The binder, a nanobody, covered a largely helical surface of the Pseudomonas cell division protein ZapA, where a hydrophobic patch of phenylalanine, leucine and methionine side chains runs from a loop onto the following helix, bordered by polar and charged groups. All structures and binding outcomes described here were computed, and none was measured.

Target sequence: MTDRYERTEVVTILDHDYTLKAPPGGEQTLLEAAQMLQETLASTKRQFPTLVGDRLLVLTAMNLCSQLIEARQQVDSTVENLERTLEQR

Starting nanobody: QVQLQESGGGLVQPGGSLRLSCAASGRIPSNTFDSWFRQAPGKEREFVATAIWLTGFTFYADSVQGRFTVSRDNAKNTVYLQMNSLKPEDTAVYYCAIFTGPISGEPHSYWGQGTQVTVSS

Predicted structure:
């Protein structure tokens, strides 16, 4: 019987389809995450054109992690600068 | 703008070791893939090794795993490839490359001119 809690989305990664489940209201976030993975995979493939399969996926994941860390550092720097500006009152 | 210059190549016997250097001039972006590629005569250029310096992650081609090590000296702005247990099939011109890889931006690639490594009796 149909599961009333679950929304499933089919996404294609490295020429394979994956059926992924999102909680109610989480479908757009799931699709955005899949798109981010696909875009990073394409960027990584341009840099390392001969990598395929698991090796390409691992390097893509590490590329994503590096970008997340970099974004976190930028947020921290922005918060620090804002705090300094407020102190100049 | 980054310019890369490899050095440290040469002739070495099978089982020997070499360390390649890749000196960078100019400003290196902080989130990069510091990479090594090689090209043997009559073959396409192939991936050898890369390091992501923000995380310390390193990644190697199967053919060199356990024998080669990528490292970096930030004070000297230099990337290294330590090559141990060298085999005749490692004979190639070795290229240093630095890539930037933002998710939503255009990647940039910077390449050196190459250094010859010859492994022969």
């Amino acid at each position: 019987m149909t599961d009333r809690y679950e929304r499933t989305e089919v996404v294609t990664i490295l020429d394979h389809d994956y059926t992924l489940k999102a909680p109610p209201g989480g479908e757009q976030t799931l699709l955005e995450a899949a798109q981010m993975l696909q875009e990073t995979l394409a960027s990584t493939k341009r840099q390392f054109p001969t990598l395929v399969g698991d090796r390409l996926l691992v390097l893509t994941a590490m590329n994503l992690c590096s970008q997340l860390i970099e974004a976190r550092q930028q947020v921290d720097s922005t918060v620090e600068n804002l705090e300094r500006t407020l102190e100049q009152r | 703008q980054v310019q890369l210059q490899e050095s440290g190549g040469g002739l070495v016997q099978p089982g020997g070791s070499l360390r390649l250097s890749c000196a960078a001039s100019g400003r290196i972006p902080s989130n990069t893939f510091d990479s090594w590629f090689r090209q043997a005569p009559g073959k396409e250029r192939e991936f050898v090794a890369t390091a992501i310096w923000l995380t310390g992650f390193t990644f190697y081609a199967d053919s060199v795993q356990g024998r080669f090590t990528v490292s970096r000296d930030n004070a000297k702005n230099t990337v290294y490839l330590q090559m141990n247990s060298l085999k005749p099939e490692d004979t190639a011109v070795y290229y240093c490359a630095i890539f930037t890889g933002p998710i939503s931006g255009e990647p940039h690639s910077y390449w050196g001119q190459g250094t010859q490594v010859t492994v022969s009796s």

Numbering is sequential along each chain and follows no antibody scheme. In the starting model, the binder's Phe33, Phe37, Phe47, Thr50 and Phe99 gathered around target Phe48. CDR2 lay along the target helix from Arg55 to Glu70, while CDR3 reached target Met36, Gln47, Leu64 and Gln67. Each step was made on the current lead, initially this design.

## Step 1: Position 103

Replacing isoleucine 103 with serine in CDR3 left the design about level in the prediction. The isoleucine had rested against target Met36, Leu64 and Gln67, with a backbone hydrogen bond to Gln67. Serine gave these up and hydrogen-bonded to target Glu70, which may have offset the loss. The replacement was not kept.

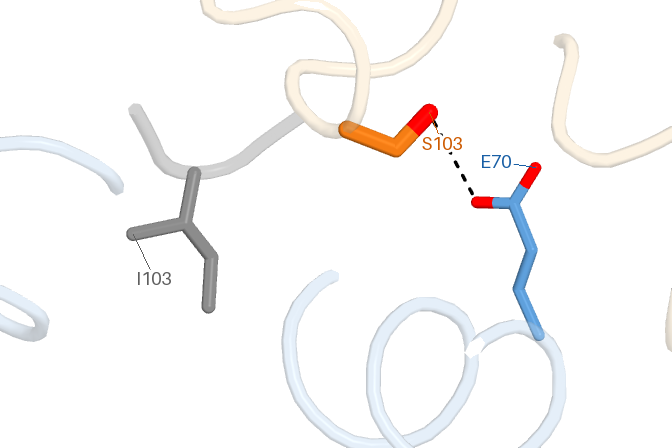
Isoleucine 103 to serine near target Glu70, with the old binder laid onto the new pose; the old side chain is gray, the new one orange and the target's residues blue. Dashes in these pictures mark polar contacts in a single prediction; some don't hold up in repeat predictions, and the text doesn't count them.

## Step 2: Position 103

Isoleucine 103 to valine was neither favored nor disfavored by the calculation. One carbon shorter, valine still met target Gln67 but lost Met36, Leu64 and the backbone hydrogen bond. Isoleucine stayed.

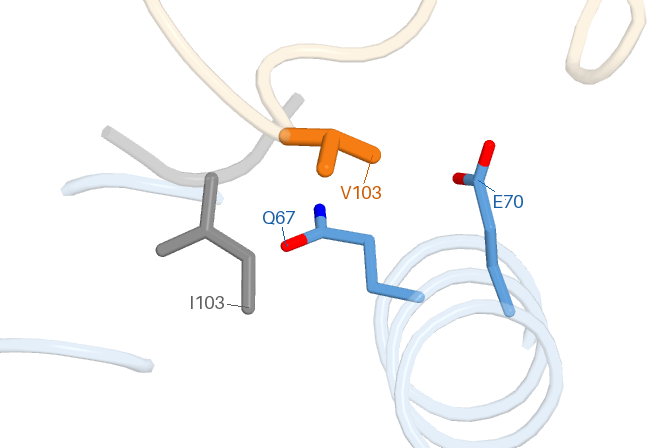
Isoleucine 103 to valine beside target Gln67 and Glu70, with the old binder laid onto the new pose.

## Step 3: Position 103

Isoleucine 103 to glutamine was comparable to the current lead by the score and was not adopted. The polar side chain retained only the packing against target Gln67, and elsewhere binder Phe59 lost touch with target Leu59.

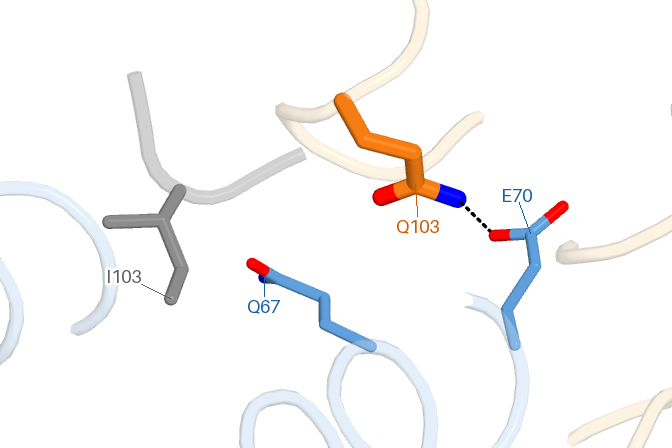
Isoleucine 103 to glutamine beside target Gln67 and Glu70, with the old binder laid onto the new pose.

## Step 4: Position 103

With isoleucine 103 to arginine, the prediction again came out about even, and the current lead stood. Arginine only grazed target Gln67, and binder Phe59 again left target Leu59. Since small, polar and charged residues all did about as well as isoleucine, its hydrophobic contacts probably contributed little in this design.

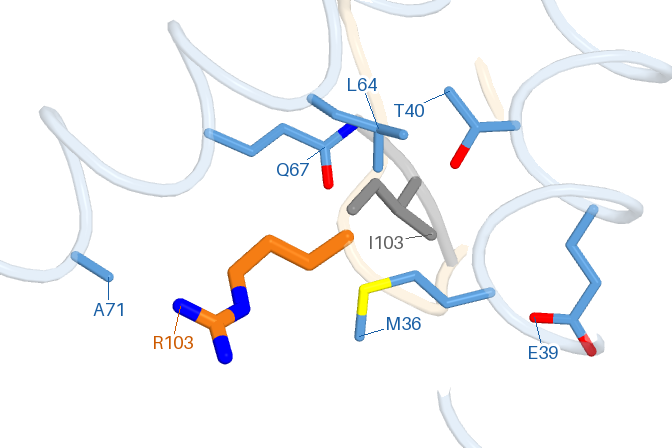
Isoleucine 103 to arginine among target Met36, Glu39, Thr40, Leu64, Gln67 and Ala71.

## Step 5: Positions 50 and 54

Threonine 50 to tyrosine and leucine 54 to proline, both in CDR2, together came out behind in the prediction and were dropped. Thr50 had touched target Phe48 and Leu59, and Leu54 had lain against target Ser66, Ile69 and Glu70. The variant could not be placed reliably on ZapA. Tyrosine may have crowded the patch, or proline may have strained the loop, but their effects could not be separated.

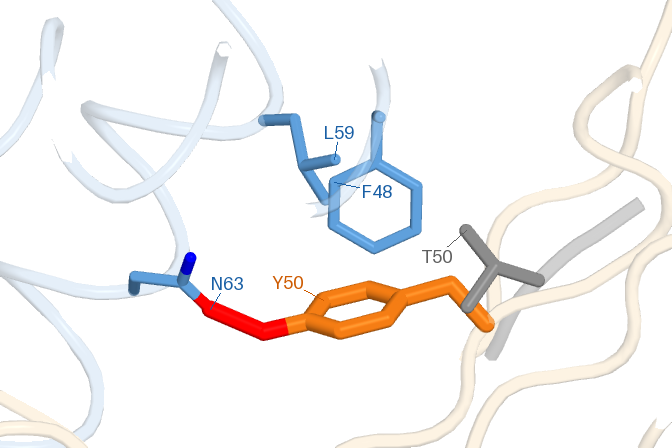
Threonine 50 to tyrosine, with target Phe48, Leu59 and Asn63.

## Step 6: Position 35

The calculation disfavored serine 35 to alanine in CDR1, so serine remained. It had only brushed target Phe48, and the variant's binding geometry was uncertain. The contacts did not explain why removing a hydroxyl mattered.

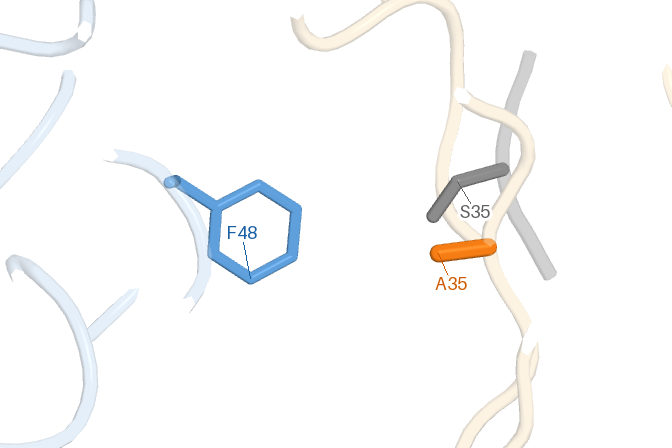
Serine 35 to alanine next to target Phe48.

## Step 7: Position 57

Phenylalanine 57 to leucine in CDR2 was inferior by the score and was set aside. The ring had rested on target Met62, and no dependable pose emerged with leucine. Methionine often packs well against aromatic faces, so hydrophobicity alone may not have been enough.

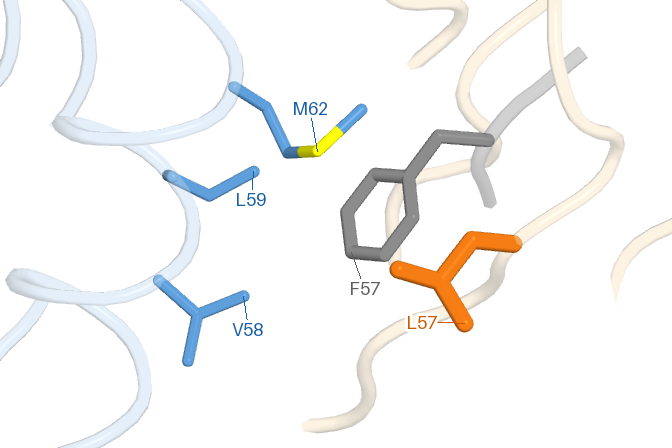
Phenylalanine 57 to leucine, with target Val58, Leu59 and Met62.

## Step 8: Position 50

Threonine 50 to glutamate fell behind the current lead in the prediction and was discarded. Its new contacts could not be assigned with confidence. Threonine had sat against target Phe48 and Leu59, where a longer, charged side chain would probably have to shed water without finding a partner.

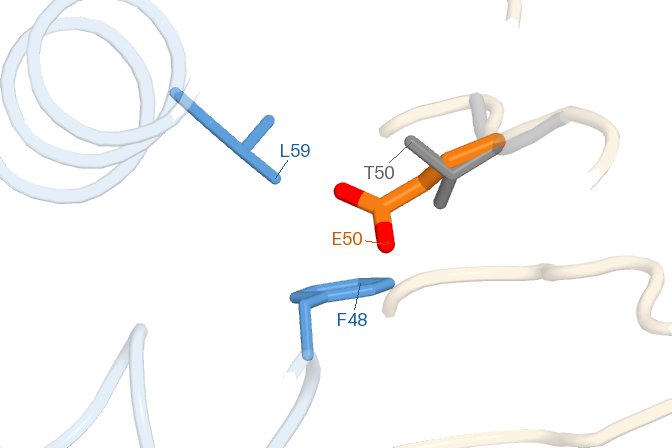
Threonine 50 to glutamate near target Phe48 and Leu59, with the variant laid onto the earlier design's pose.

## Step 9: Positions 57 and 99

Phenylalanine 57 to asparagine, combined with phenylalanine 99 to serine in CDR3, was disfavored by the calculation. The first ring had covered target Met62 and the second target Gln47 and Phe48, and the variant gave no trustworthy pose. Small polar residues plausibly left that surface poorly covered, though neither replacement could be blamed individually. Both phenylalanines stayed.

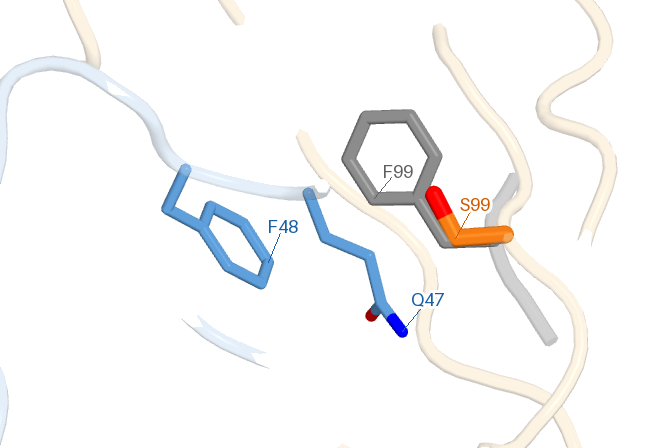
Phenylalanine 99 to serine near target Gln47 and Phe48, with the variant laid onto the earlier design's pose.

## Step 10: Position 57

Phenylalanine 57 to tryptophan came out behind in the prediction and was not kept. The model was too uncertain to show whether the larger ring still met target Met62. With leucine also disfavored, the site seemed to suit the particular size and shape of phenylalanine.

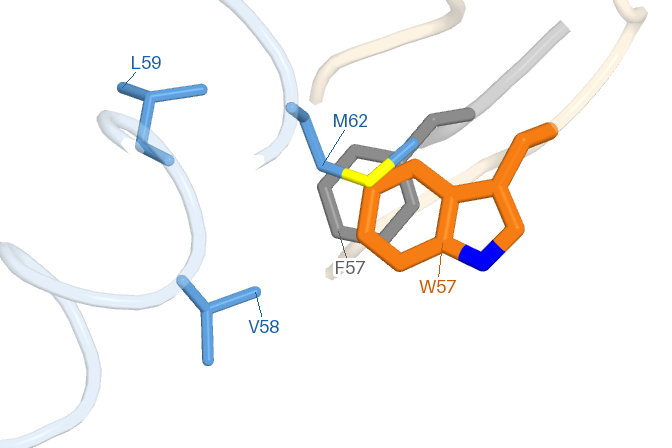
Phenylalanine 57 to tryptophan, with target Val58, Leu59 and Met62.

## Step 11: Position 35

Serine 35 to glycine proved inferior by the score, leaving the current lead unchanged. Serine's contact with target Phe48 had been marginal, and the variant had no reliable placement. Alanine and glycine both lack the hydroxyl, which might have supported the nanobody's own structure.

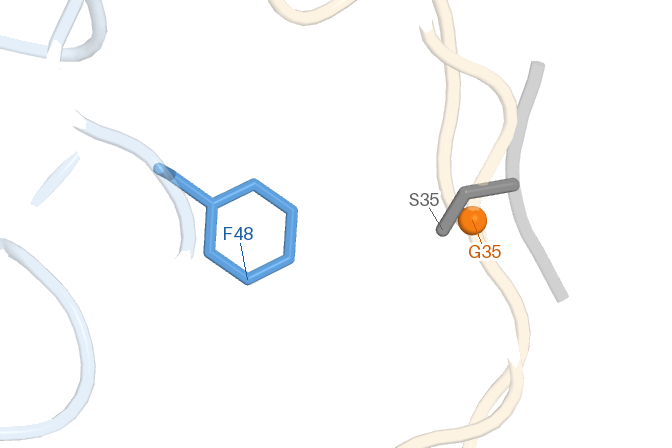
Serine 35 to glycine next to target Phe48.

## Step 12: Position 52

Isoleucine 52 to methionine in CDR2 made little difference to the calculation and was not carried forward. Methionine lay against target Met62 as isoleucine had. Binder Phe47 lost target Leu51 and binder Thr50 lost target Leu59, at no evident cost.

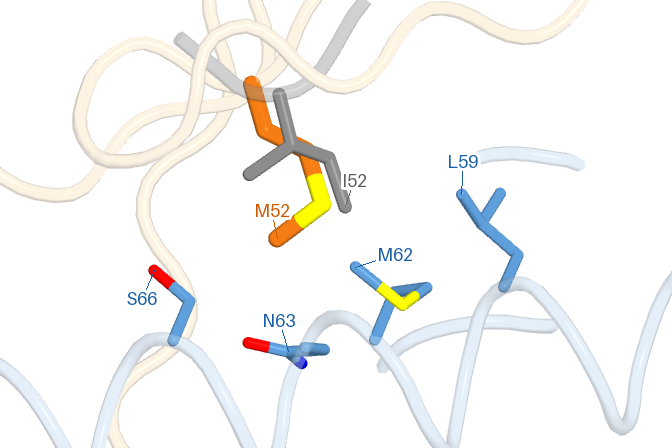
Isoleucine 52 to methionine among target Leu59, Met62, Asn63 and Ser66.

## Step 13: Position 107

Proline 107 to tyrosine in CDR3 roughly tied with the current lead by the score, and proline stayed. It had leaned on target Gln47. The tyrosine variant's pose was doubtful, so the tie said little about how a ring would fit there.

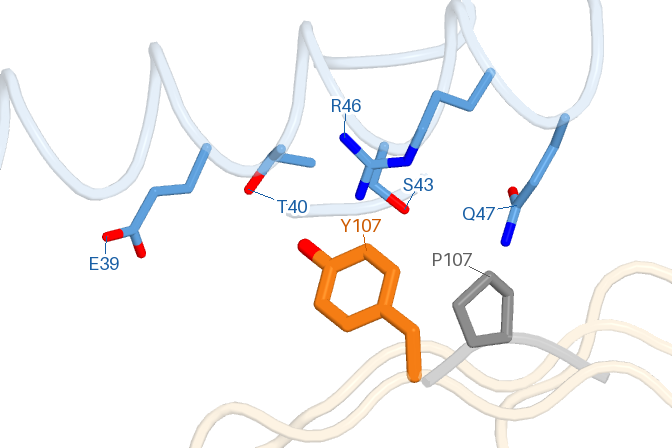
Proline 107 to tyrosine, with target Glu39, Thr40, Ser43, Arg46 and Gln47.

## Step 14: Position 101

Glycine 101 to valine in CDR3 came out ahead in the prediction, and the variant became the current lead. Glycine had scarcely reached target Asn63 and Gln67, whereas valine packed against Asn63. Binder Asn31 also gained target Ser66, while binder Ile103 lost target Met36. A branched side chain may have filled a gap and restricted a flexible loop.

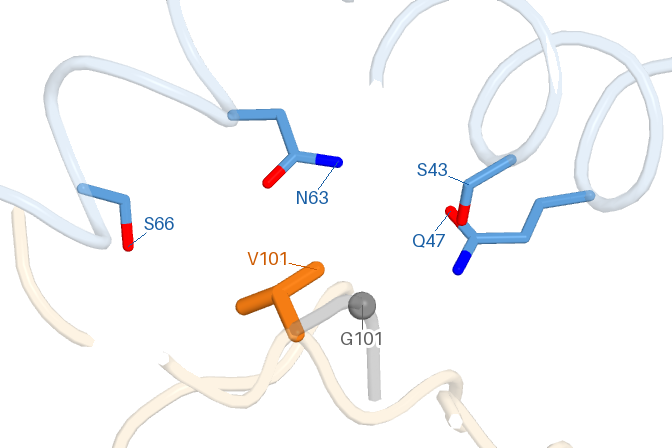
Glycine 101 to valine among target Ser43, Gln47, Asn63 and Ser66.

## Step 15: Position 33

Phenylalanine 33 to methionine in CDR1 finished about level with the current lead in the prediction and was not adopted. Methionine kept target Phe48 and Leu59 but lost Asn63, suggesting that covering the hydrophobic residues mattered more here than having a ring.

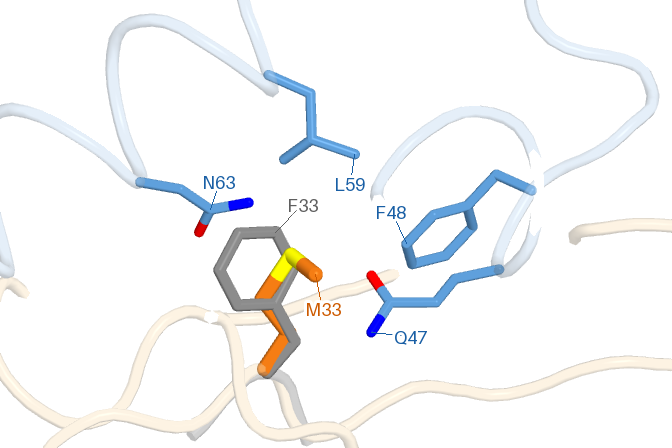
Phenylalanine 33 to methionine, with target Gln47, Phe48, Leu59 and Asn63.

## Step 16: Position 99

Phenylalanine 99 to tryptophan was strongly disfavored by the calculation and was discarded. Phenylalanine had fitted against target Gln47 and Phe48, but with tryptophan no convincing arrangement emerged. The indole was probably too bulky for a space shared with the other binder rings around Phe48.

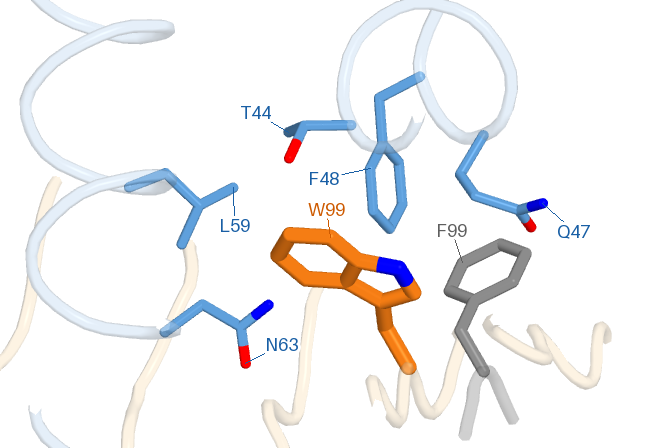
Phenylalanine 99 to tryptophan among target Thr44, Gln47, Phe48, Leu59 and Asn63.

## Step 17: Position 99

Phenylalanine 99 to isoleucine was superior by the score and joined Val101 in the current lead. Isoleucine preserved the contacts with target Gln47 and Phe48. Binder Val101 shifted from target Asn63 to Ser43, binder Asn31 gained target Gln67, and binder Thr55 regained its starting contact with target Ser66. A more compact hydrophobic residue may have let the loops settle closer, which would also fit the tryptophan result.

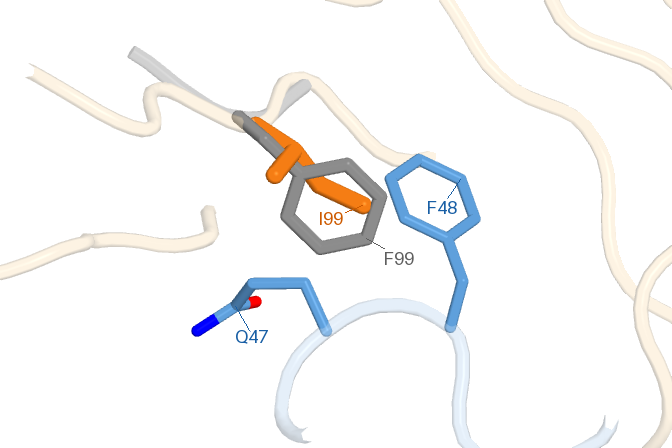
Phenylalanine 99 to isoleucine beside target Gln47 and Phe48.

## Step 18: Positions 55 and 103

Threonine 55 to isoleucine in CDR2, together with isoleucine 103 to valine, was favored by the calculation, and both entered the current lead. Ile55 kept target Ser66 and added Met62, a natural partner for a nonpolar side chain. Val103 met target Met36, Leu64 and Gln67, with the backbone hydrogen bond to Gln67, just as isoleucine did in this comparison. Binder Phe57 gained target Leu59, while binder Leu54 lost target Ser66 and Ile69, and binder Phe59 lost target Leu51.

Better coverage of Met62 was a plausible cause. However, Val103 had been tried alone only in the starting design, so the credit belonged to the pair.

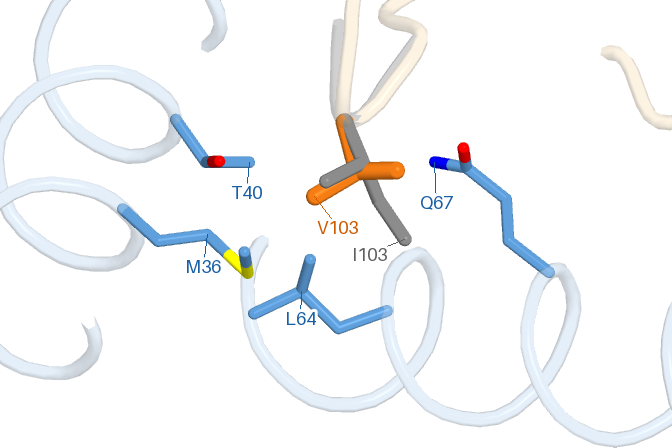
Isoleucine 103 to valine, with target Met36, Thr40, Leu64 and Gln67.

## Step 19: Positions 99 and 102

Isoleucine 99 to alanine and proline 102 to asparagine, both in CDR3, came out far behind in the prediction and were dropped. Alanine still reached target Gln47 but no longer Phe48, while asparagine, like proline, only skimmed target Gln67. Binder Phe33 traded target Leu59 for Gln47, and binder Asn31 lost its packing against target Ser66 and Gln67. Binder Thr50 and Ile52 gained target Phe48 and Ser66, respectively. Uncovering part of Phe48, loosening the loop by removing proline, or both could account for the result.

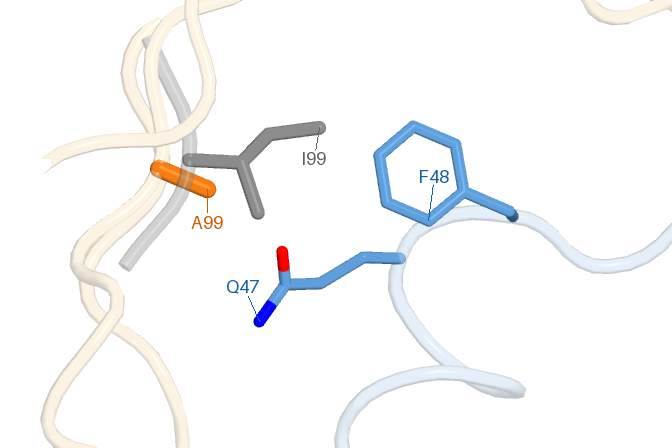
Isoleucine 99 to alanine beside target Gln47 and Phe48.

## The resulting design and the target's preferences

The best design was that of step 18, carrying threonine 55 to isoleucine, phenylalanine 99 to isoleucine, glycine 101 to valine and isoleucine 103 to valine. It came out far ahead of the start in the prediction, although its modelled interface was only moderately confident.

Final sequence: QVQLQESGGGLVQPGGSLRLSCAASGRIPSNTFDSWFRQAPGKEREFVATAIWLIGFTFYADSVQGRFTVSRDNAKNTVYLQMNSLKPEDTAVYYCAIITVPVSGEPHSYWGQGTQVTVSS

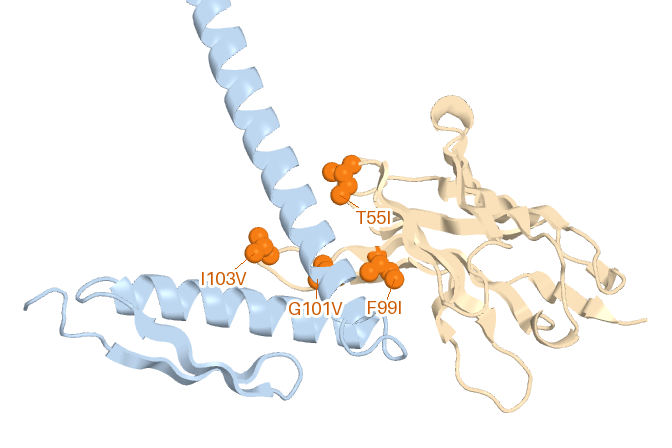
The whole final complex, with the target pale blue, the binder pale orange and the side chains that differ from the start as orange spheres.

The predictions favored close hydrophobic coverage of target Phe48, Leu59 and Met62. Binder Phe33, Phe37, Phe47 and Ile99 surrounded Phe48, binder Phe33, Phe57 and Phe59 met Leu59, and binder Ile52, Ile55 and Phe57 covered Met62. Around this core, binder Ser30 and Asn31 hydrogen-bonded to target Glu70, and binder Asp62 formed a salt bridge with target Arg55, though no step tested those residues.

On the binder, the calculation preferred a medium-sized, branched hydrophobic residue at 99, valine over glycine at 101, phenylalanine at 57, serine at 35, and Ile55 paired with Val103. It tolerated methionine at 33 and 52, and varied chemistry at 103 in the starting design. It argued against tryptophan at 57 or 99, leucine at 57, glutamate at 50 and loss of the hydroxyl at 35. Very small residues at 99, tyrosine at 50, proline at 54 and asparagine at 57 or 102 were disfavored too, but were seen only in paired replacements. Overall, the predictions favored nonpolar side chains sized to cover the patch without crowding it.